Scientist: The target is the head-tail adaptor of bacteriophage SPP1: MGARTNFHFQQGENFFTLYSHWGGDSKIQDLANAIAKAKPRWADEGYAARIIVSQLIGNDWDSETGYGLYADETGGEESYQYTLVNFNDNTVTVGQDTHSFQDFCNYHLGATV

The starting antibody Fv, numbered sequentially along its heavy (H:) and light (L:) chains, is: VH: QVQLVQSGAEVKKPGSSVKVSCKASGGSSRIRSISWVRQAPGQGLEWMGWINSKRGKENYAQKFQGRVIITADESSNTAYMELNSLKSEDTAVYYCAKEYPVLRPDLRITFELYFYIWGQGTMVTVSS VL: DIVLTQTPLSLPVSLGDQASISCRSSQSLLDSDGNTYLHWYLQKPGQSPKLLIYKVSNLYSGVPDRFSGSGSGTDFTLKISRVEAEDLGVYFCSQNDESGPATFGAGTKLELK

Folding the sequences together gives this model.
Amino acid sequence: MGARTNFHFQQGENFFTLYSHWGGDSKIQDLANAIAKAKPRWADEGYAARIIVSQLIGNDWDSETGYGLYADETGGEESYQYTLVNFNDNTVTVGQDTHSFQDFCNYHLGATV
Amino acid sequence: QVQLVQSGAEVKKPGSSVKVSCKASGGSSRIRSISWVRQAPGQGLEWMGWINSKRGKENYAQKFQGRVIITADESSNTAYMELNSLKSEDTAVYYCAKEYPVLRPDLRITFELYFYIWGQGTMVTVSS
Amino acid sequence: DIVLTQTPLSLPVSLGDQASISCRSSQSLLDSDGNTYLHWYLQKPGQSPKLLIYKVSNLYSGVPDRFSGSGSGTDFTLKISRVEAEDLGVYFCSQNDESGPATFGAGTKLELK
């Protein structure tokens, strides 16, 4: 039920996960947009992470449903492609393929970042 | 930044055992894996083994098989290396060293074995 | 097991010199994932080793850009463009794979003439 997915994040040796109940179908596009919005803070893992999370949640920031935020690598059940945002080297992994933030955004947003 | 703090120096007799501790501190970090590396006086570095504490799985260098026991306690964020049947050639500085954790698509955490954090070292002297 | 052979074992220099240290592997270090897990450490007198370069050519955070790494297959090189006093010590290369032992070269001592 739903379009469930997890967005995994890494800061140093720490991981955290944003679970999205409905975000699966637009996952990759939403992630690219969120990373692009965080660009002024790509060198600041704390602010970049907060910007990305808030962009993915969007207008649901005060909703009781739709998202969960979890410490570590465990989130909710999902049926969409694995993603990891790694702030240590500013990369995004989709499945097994890793790209820089810039390349990921350019590819998915038409080189406007 | 995570730091690794090891137990103090030890003087041991041949045939005895030593157990060195390594505690991770700083931030919210925890030991997911750890390696042990030793260095005899004036010599190079020798990898002894490691443990993946989440899986409870150890791998030891062939030279130390049967003599080394590496354990980890996730609740105290501390790893241990025990070396048995000590000989004079076991006189060395013993380091714990932290591998870089990588989250894989199947949600396993694996480790790239470049040691980006090292403990301060523990001198173990074996003499009669 | 994979043997790493470093040359030279001792490298006398003057401050400001270029320095080049070789690490040669008994077999190819190219992993099936396309990475080469060959790393470099510096151990200053009385200190624990510190990571300089990981996966051939990636400078670890805080390492000055006068350090560089290169190579492929079995032959690898660490270079220092202008040696400074803080660079003196013993340099180790290392290699690993997930299922085999990590191994180190015997070390190269960088010392003043």

Colleague: Every structure and binding outcome here is computed rather than measured.

Scientist: How does Y to K at position H:100 change affinity for the target?

Colleague: It probably lowers it sharply. In CDR-H3, H:Y100 rests against target N88 and hydrogen bonds to it. With lysine there is no reliable pose, so I can only infer that a flexible, charged chain replaces the ring poorly. Tyrosine stays.

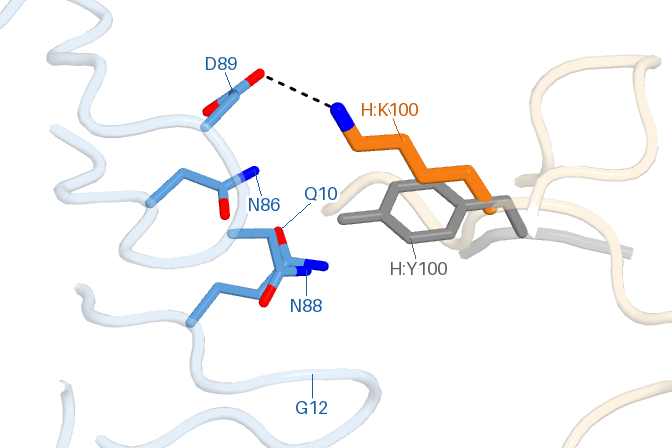
Y to K at position H:100, with the old side chain gray, the new one orange, and target Q10, G12, N86, N88 and D89 blue. The close-ups each come from a single predicted structure, whose polar contacts are dashed; only those that persist from model to model count as bonds in the text.

Scientist: Is E to G at position H:99 predicted to improve on the best design so far?

Colleague: Yes, it is a predicted improvement, and it carries forward. The glutamate has no stable contact, while glycine grazes target E13. The binder shifts, gaining hydrogen bonds from H:R32 to target N14 and H:S33 to target E13, plus a salt bridge from H:K54 to target D72. H:K98 loses its packing on target E13, and H:Y100 its hydrogen bond. Removing a negative charge near an acidic surface may help.

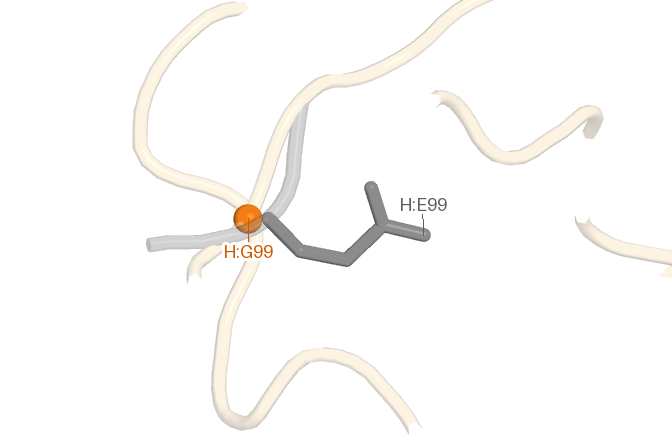
E to G at position H:99, with the old binder laid onto the new pose.

Scientist: Could Y to S at position H:100 weaken the interaction?

Colleague: Yes, it likely weakens it greatly, so it is dropped. Tyrosine lies against target G12, E13 and N88, whereas serine hydrogen bonds to target Q10 and N88. Light-chain contacts with target Q96 and T98 also disappear. The new bonds apparently cannot make up for the lost bulk.

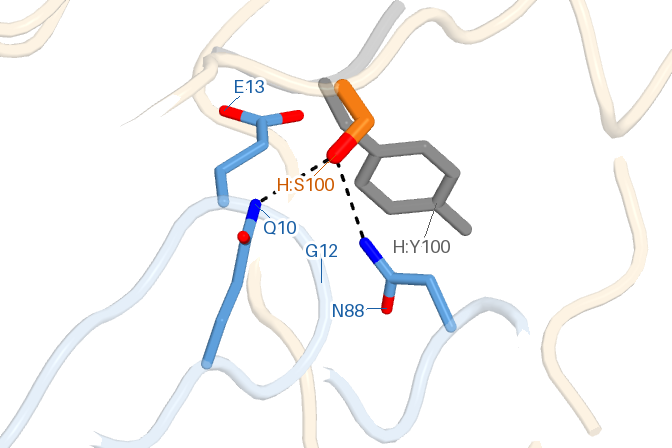
Y to S at position H:100, beside target Q10, G12, E13 and N88.

Scientist: Does K to N at position H:98 enhance binding?

Colleague: No, predicted binding falls steeply. H:K98 forms a salt bridge with target E13, which the shorter, neutral asparagine cannot make. That loss is a plausible cause, though the variant's placement is uncertain. Lysine is kept.

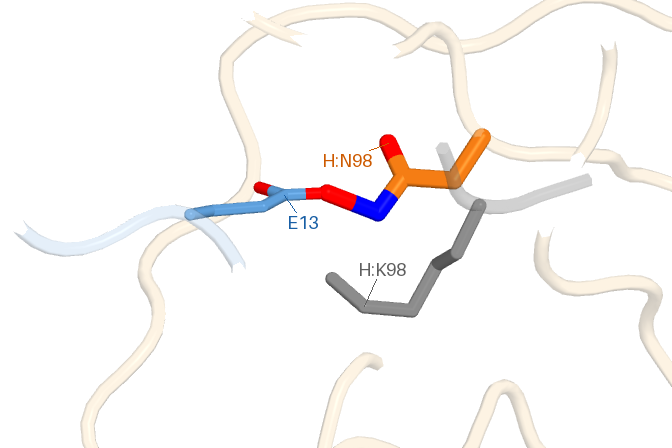
K to N at position H:98, beside target E13.

Scientist: Is P to S at position H:101 beneficial, detrimental or neutral?

Colleague: Strongly detrimental in the prediction, so proline stays. H:P101 sits against target E13 and F15 and makes a backbone hydrogen bond to target Q10. Serine yields no dependable pose. Proline's ring may both supply nonpolar contact and hold the loop in shape.

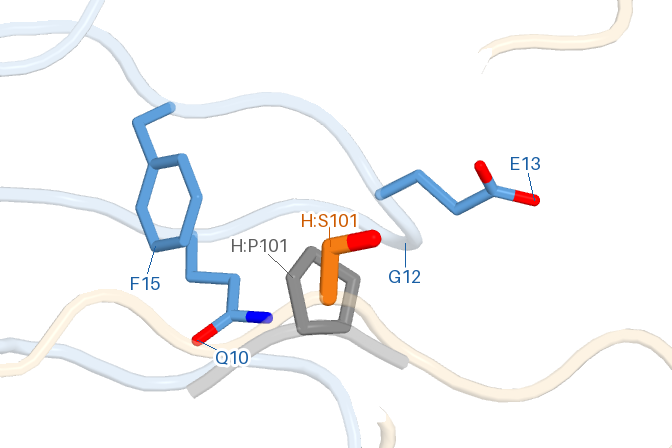
P to S at position H:101, with the variant laid onto the earlier pose near target Q10, G12, E13 and F15.

Scientist: How do R to H at position H:55 and D to Y at position L:33 together change affinity?

Colleague: They probably lower it, and neither is kept. H:R55 pairs with target E73, and L:D33 makes a backbone hydrogen bond to target T98; neither replacement holds a contact. The pose moves, and H:K54 switches its salt bridge from target D72 to E73. Either edit could be responsible.

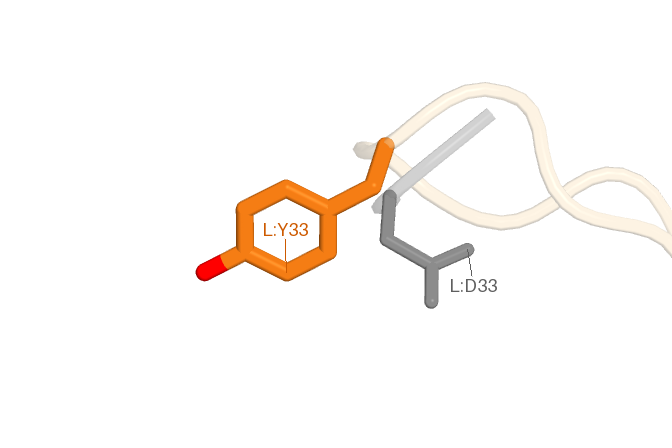
D to Y at position L:33, with the old binder laid onto the new pose.

Scientist: Is the variant with Y to N at position H:100 and K to F at position L:55 an improvement?

Colleague: No, it is predicted to be a large step backward, and both edits are dropped. Beforehand, H:Y100 contacts target G12, E13 and N88, and L:K55 forms a salt bridge with target D89. The variant cannot be placed reliably. Lost packing, lost charge or both may matter.

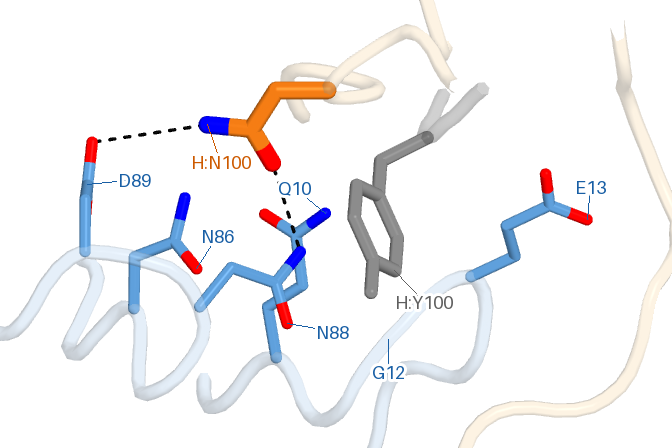
Y to N at position H:100, near target Q10, G12, E13, N86, N88 and D89.

Scientist: Could P to Q at position H:101 weaken the interaction?

Colleague: Yes, it is expected to weaken it severely, so proline remains. Its contacts with target Q10, E13 and F15 give way to an uncertain pose. Both a small and a longer polar residue fare badly, suggesting that the rigid ring matters.

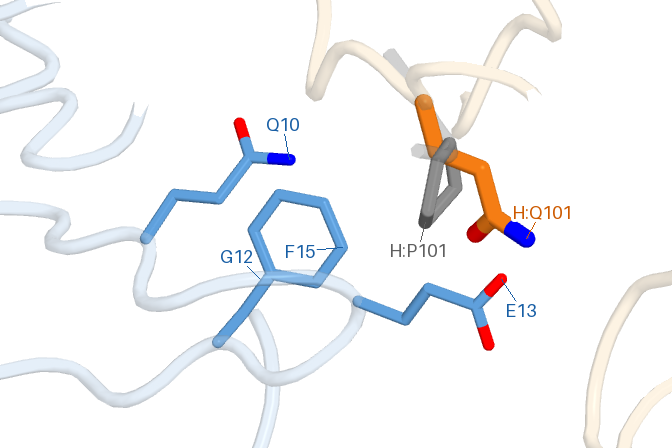
P to Q at position H:101, beside target Q10, G12, E13 and F15.

Scientist: Does G to I at position H:99 enhance binding?

Colleague: Yes, it enhances predicted binding and gives the best design so far. Like glycine, isoleucine only brushes target E13, and light-chain contacts with target Q96 and T98 are lost, so the contacts do not explain the gain. It does suggest that glycine's advantage over glutamate lies in shedding charge more than adding flexibility.

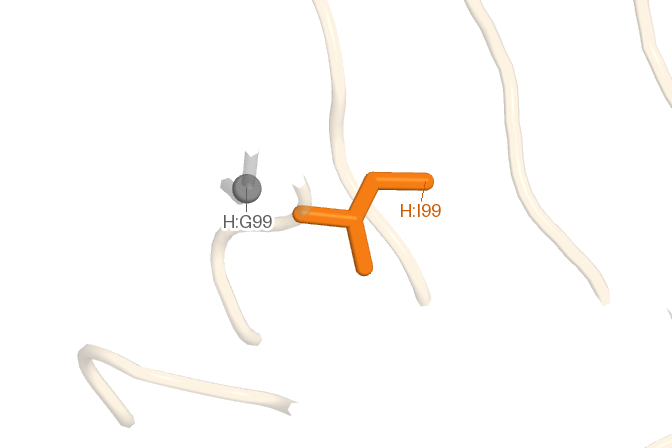
G to I at position H:99.

Scientist: Which label fits S to Q at position L:32: beneficial, detrimental or neutral?

Colleague: Detrimental, as modelled, so serine stays. Neither residue holds a target contact from this CDR-L1 position. L:Y54 gains a hydrogen bond to target D89, which leaves the decline unexplained.

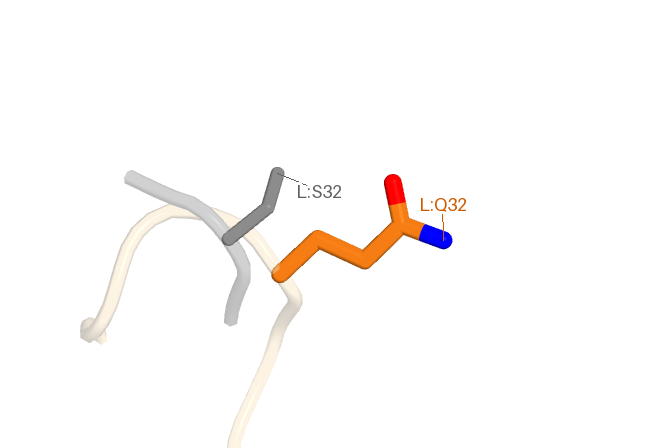
S to Q at position L:32.

Scientist: How do N to H at position H:52 and R to L at position H:104 change affinity?

Colleague: They probably lower it a great deal, and both are discarded. Position H:52 has no lasting contact either way, and both residues at H:104 just skim target Y82. The contacts offer no explanation, though losing a positive charge against an acidic target could contribute.

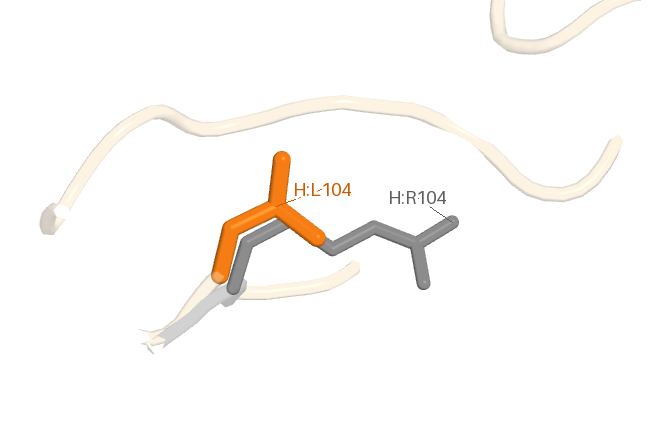
R to L at position H:104.

Scientist: Do P to V at position H:105 and S to Q at position L:32 improve on the best design so far?

Colleague: No, they are a predicted step backward and are not kept. Valine retains proline's contact with target Y82 and adds target G95, while L:32 still holds none. The light-chain edit is unfavorable alone, so valine's own effect is unclear.

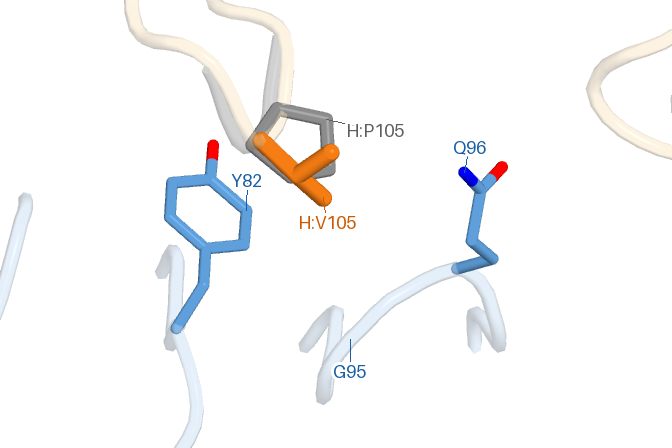
P to V at position H:105, beside target Y82, G95 and Q96.

Scientist: Could Y to R at position H:114 weaken the interaction?

Colleague: Unlikely; it is predicted to strengthen it, and arginine carries forward. Neither side chain steadily engages the target from this CDR-H3 position. H:Y100 gains hydrogen bonds to target N86 and N88 but leaves target G12, and H:S33 loses its backbone bond to target E13. The benefit may come from this rearrangement or from the added positive charge.

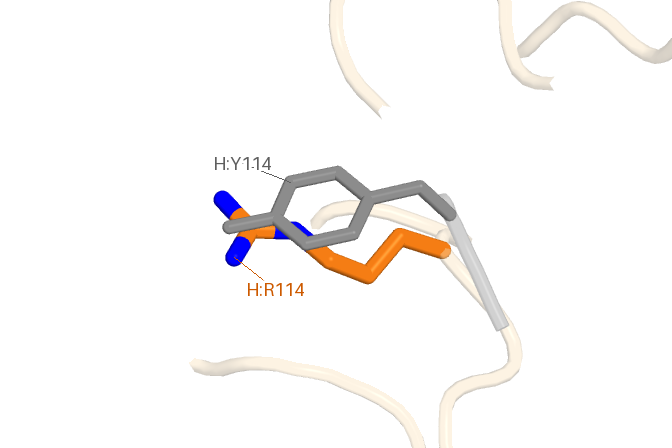
Y to R at position H:114.

Scientist: Does the variant with Y to L at position H:100 and G to E at position L:100 enhance binding?

Colleague: Yes, computed binding improves, and both edits are kept. Leucine gives up tyrosine's hydrogen bonds to target N86 and N88 and lightly touches target G12, E13 and N88. Position L:100 has no stable contact before or after. H:R114 and L:K55 gain salt bridges with target D89, and H:S33 regains its backbone bond. Neither edit earns sole credit, but leucine may preserve nonpolar bulk that lysine, serine and asparagine supply poorly.

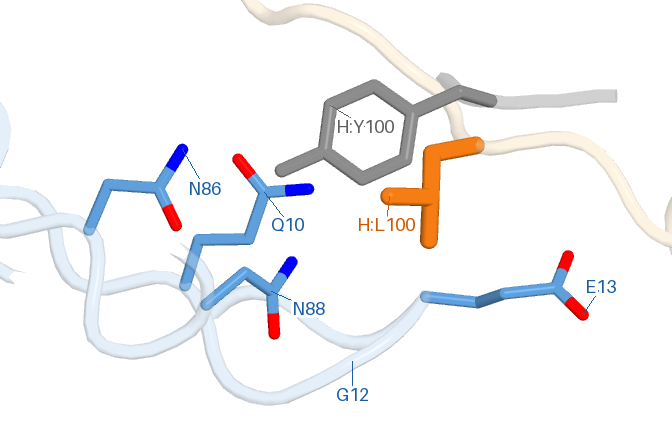
Y to L at position H:100, near target Q10, G12, E13, N86 and N88.

Scientist: Is N to Q at position L:35 beneficial, detrimental or neutral?

Colleague: About neutral in the prediction, so asparagine stays. Both amides lean on target T98, and the extra length seems to add nothing.

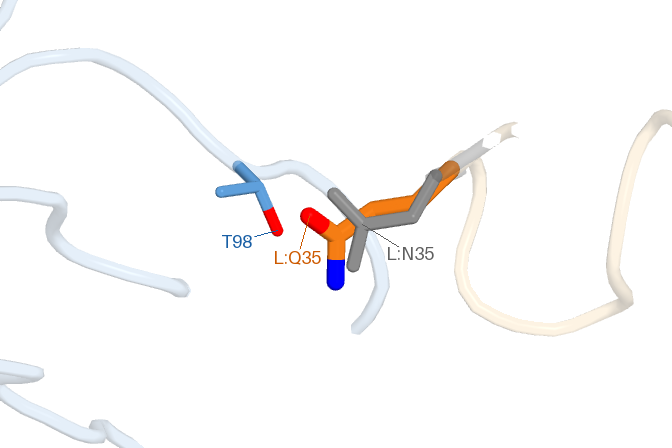
N to Q at position L:35, beside target T98.

Scientist: Which design is best overall?

Colleague: The one carrying H:I99, H:L100, H:R114 and L:E100. It has a confidently modelled interface and is predicted to bind far better than the start: VH: QVQLVQSGAEVKKPGSSVKVSCKASGGSSRIRSISWVRQAPGQGLEWMGWINSKRGKENYAQKFQGRVIITADESSNTAYMELNSLKSEDTAVYYCAKILPVLRPDLRITFELRFYIWGQGTMVTVSS VL: DIVLTQTPLSLPVSLGDQASISCRSSQSLLDSDGNTYLHWYLQKPGQSPKLLIYKVSNLYSGVPDRFSGSGSGTDFTLKISRVEAEDLGVYFCSQNDESEPATFGAGTKLELK

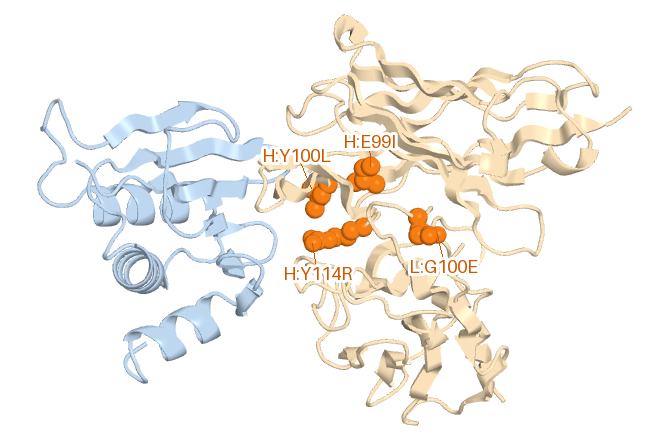
The whole final complex, with the target pale blue, the binder pale orange and side chains that differ from the start as orange spheres.

Scientist: What does this target want from a binder?

Colleague: The predictions favor a nonpolar CDR-H3 surrounded by positive charges. H:P101, H:L103, H:P105, H:L107 and H:I109 cover the patch around target H8, F15, Y82 and L84, with backbone hydrogen bonds to target Q10 and Y82. Around it, H:K98 pairs with target E13, H:K54 with target D72, H:R55 with target E73, and both H:R114 and L:K55 with target D89. H:R32 and H:S33 add hydrogen bonds to target N14 and E13.

They also favor proline at H:101, an uncharged residue such as isoleucine at H:99, and leucine or tyrosine at H:100. They argue against removing the basic side chains, or trading bulk and rigidity at H:100 and H:101 for small or flexible polar residues, even when new hydrogen bonds appear.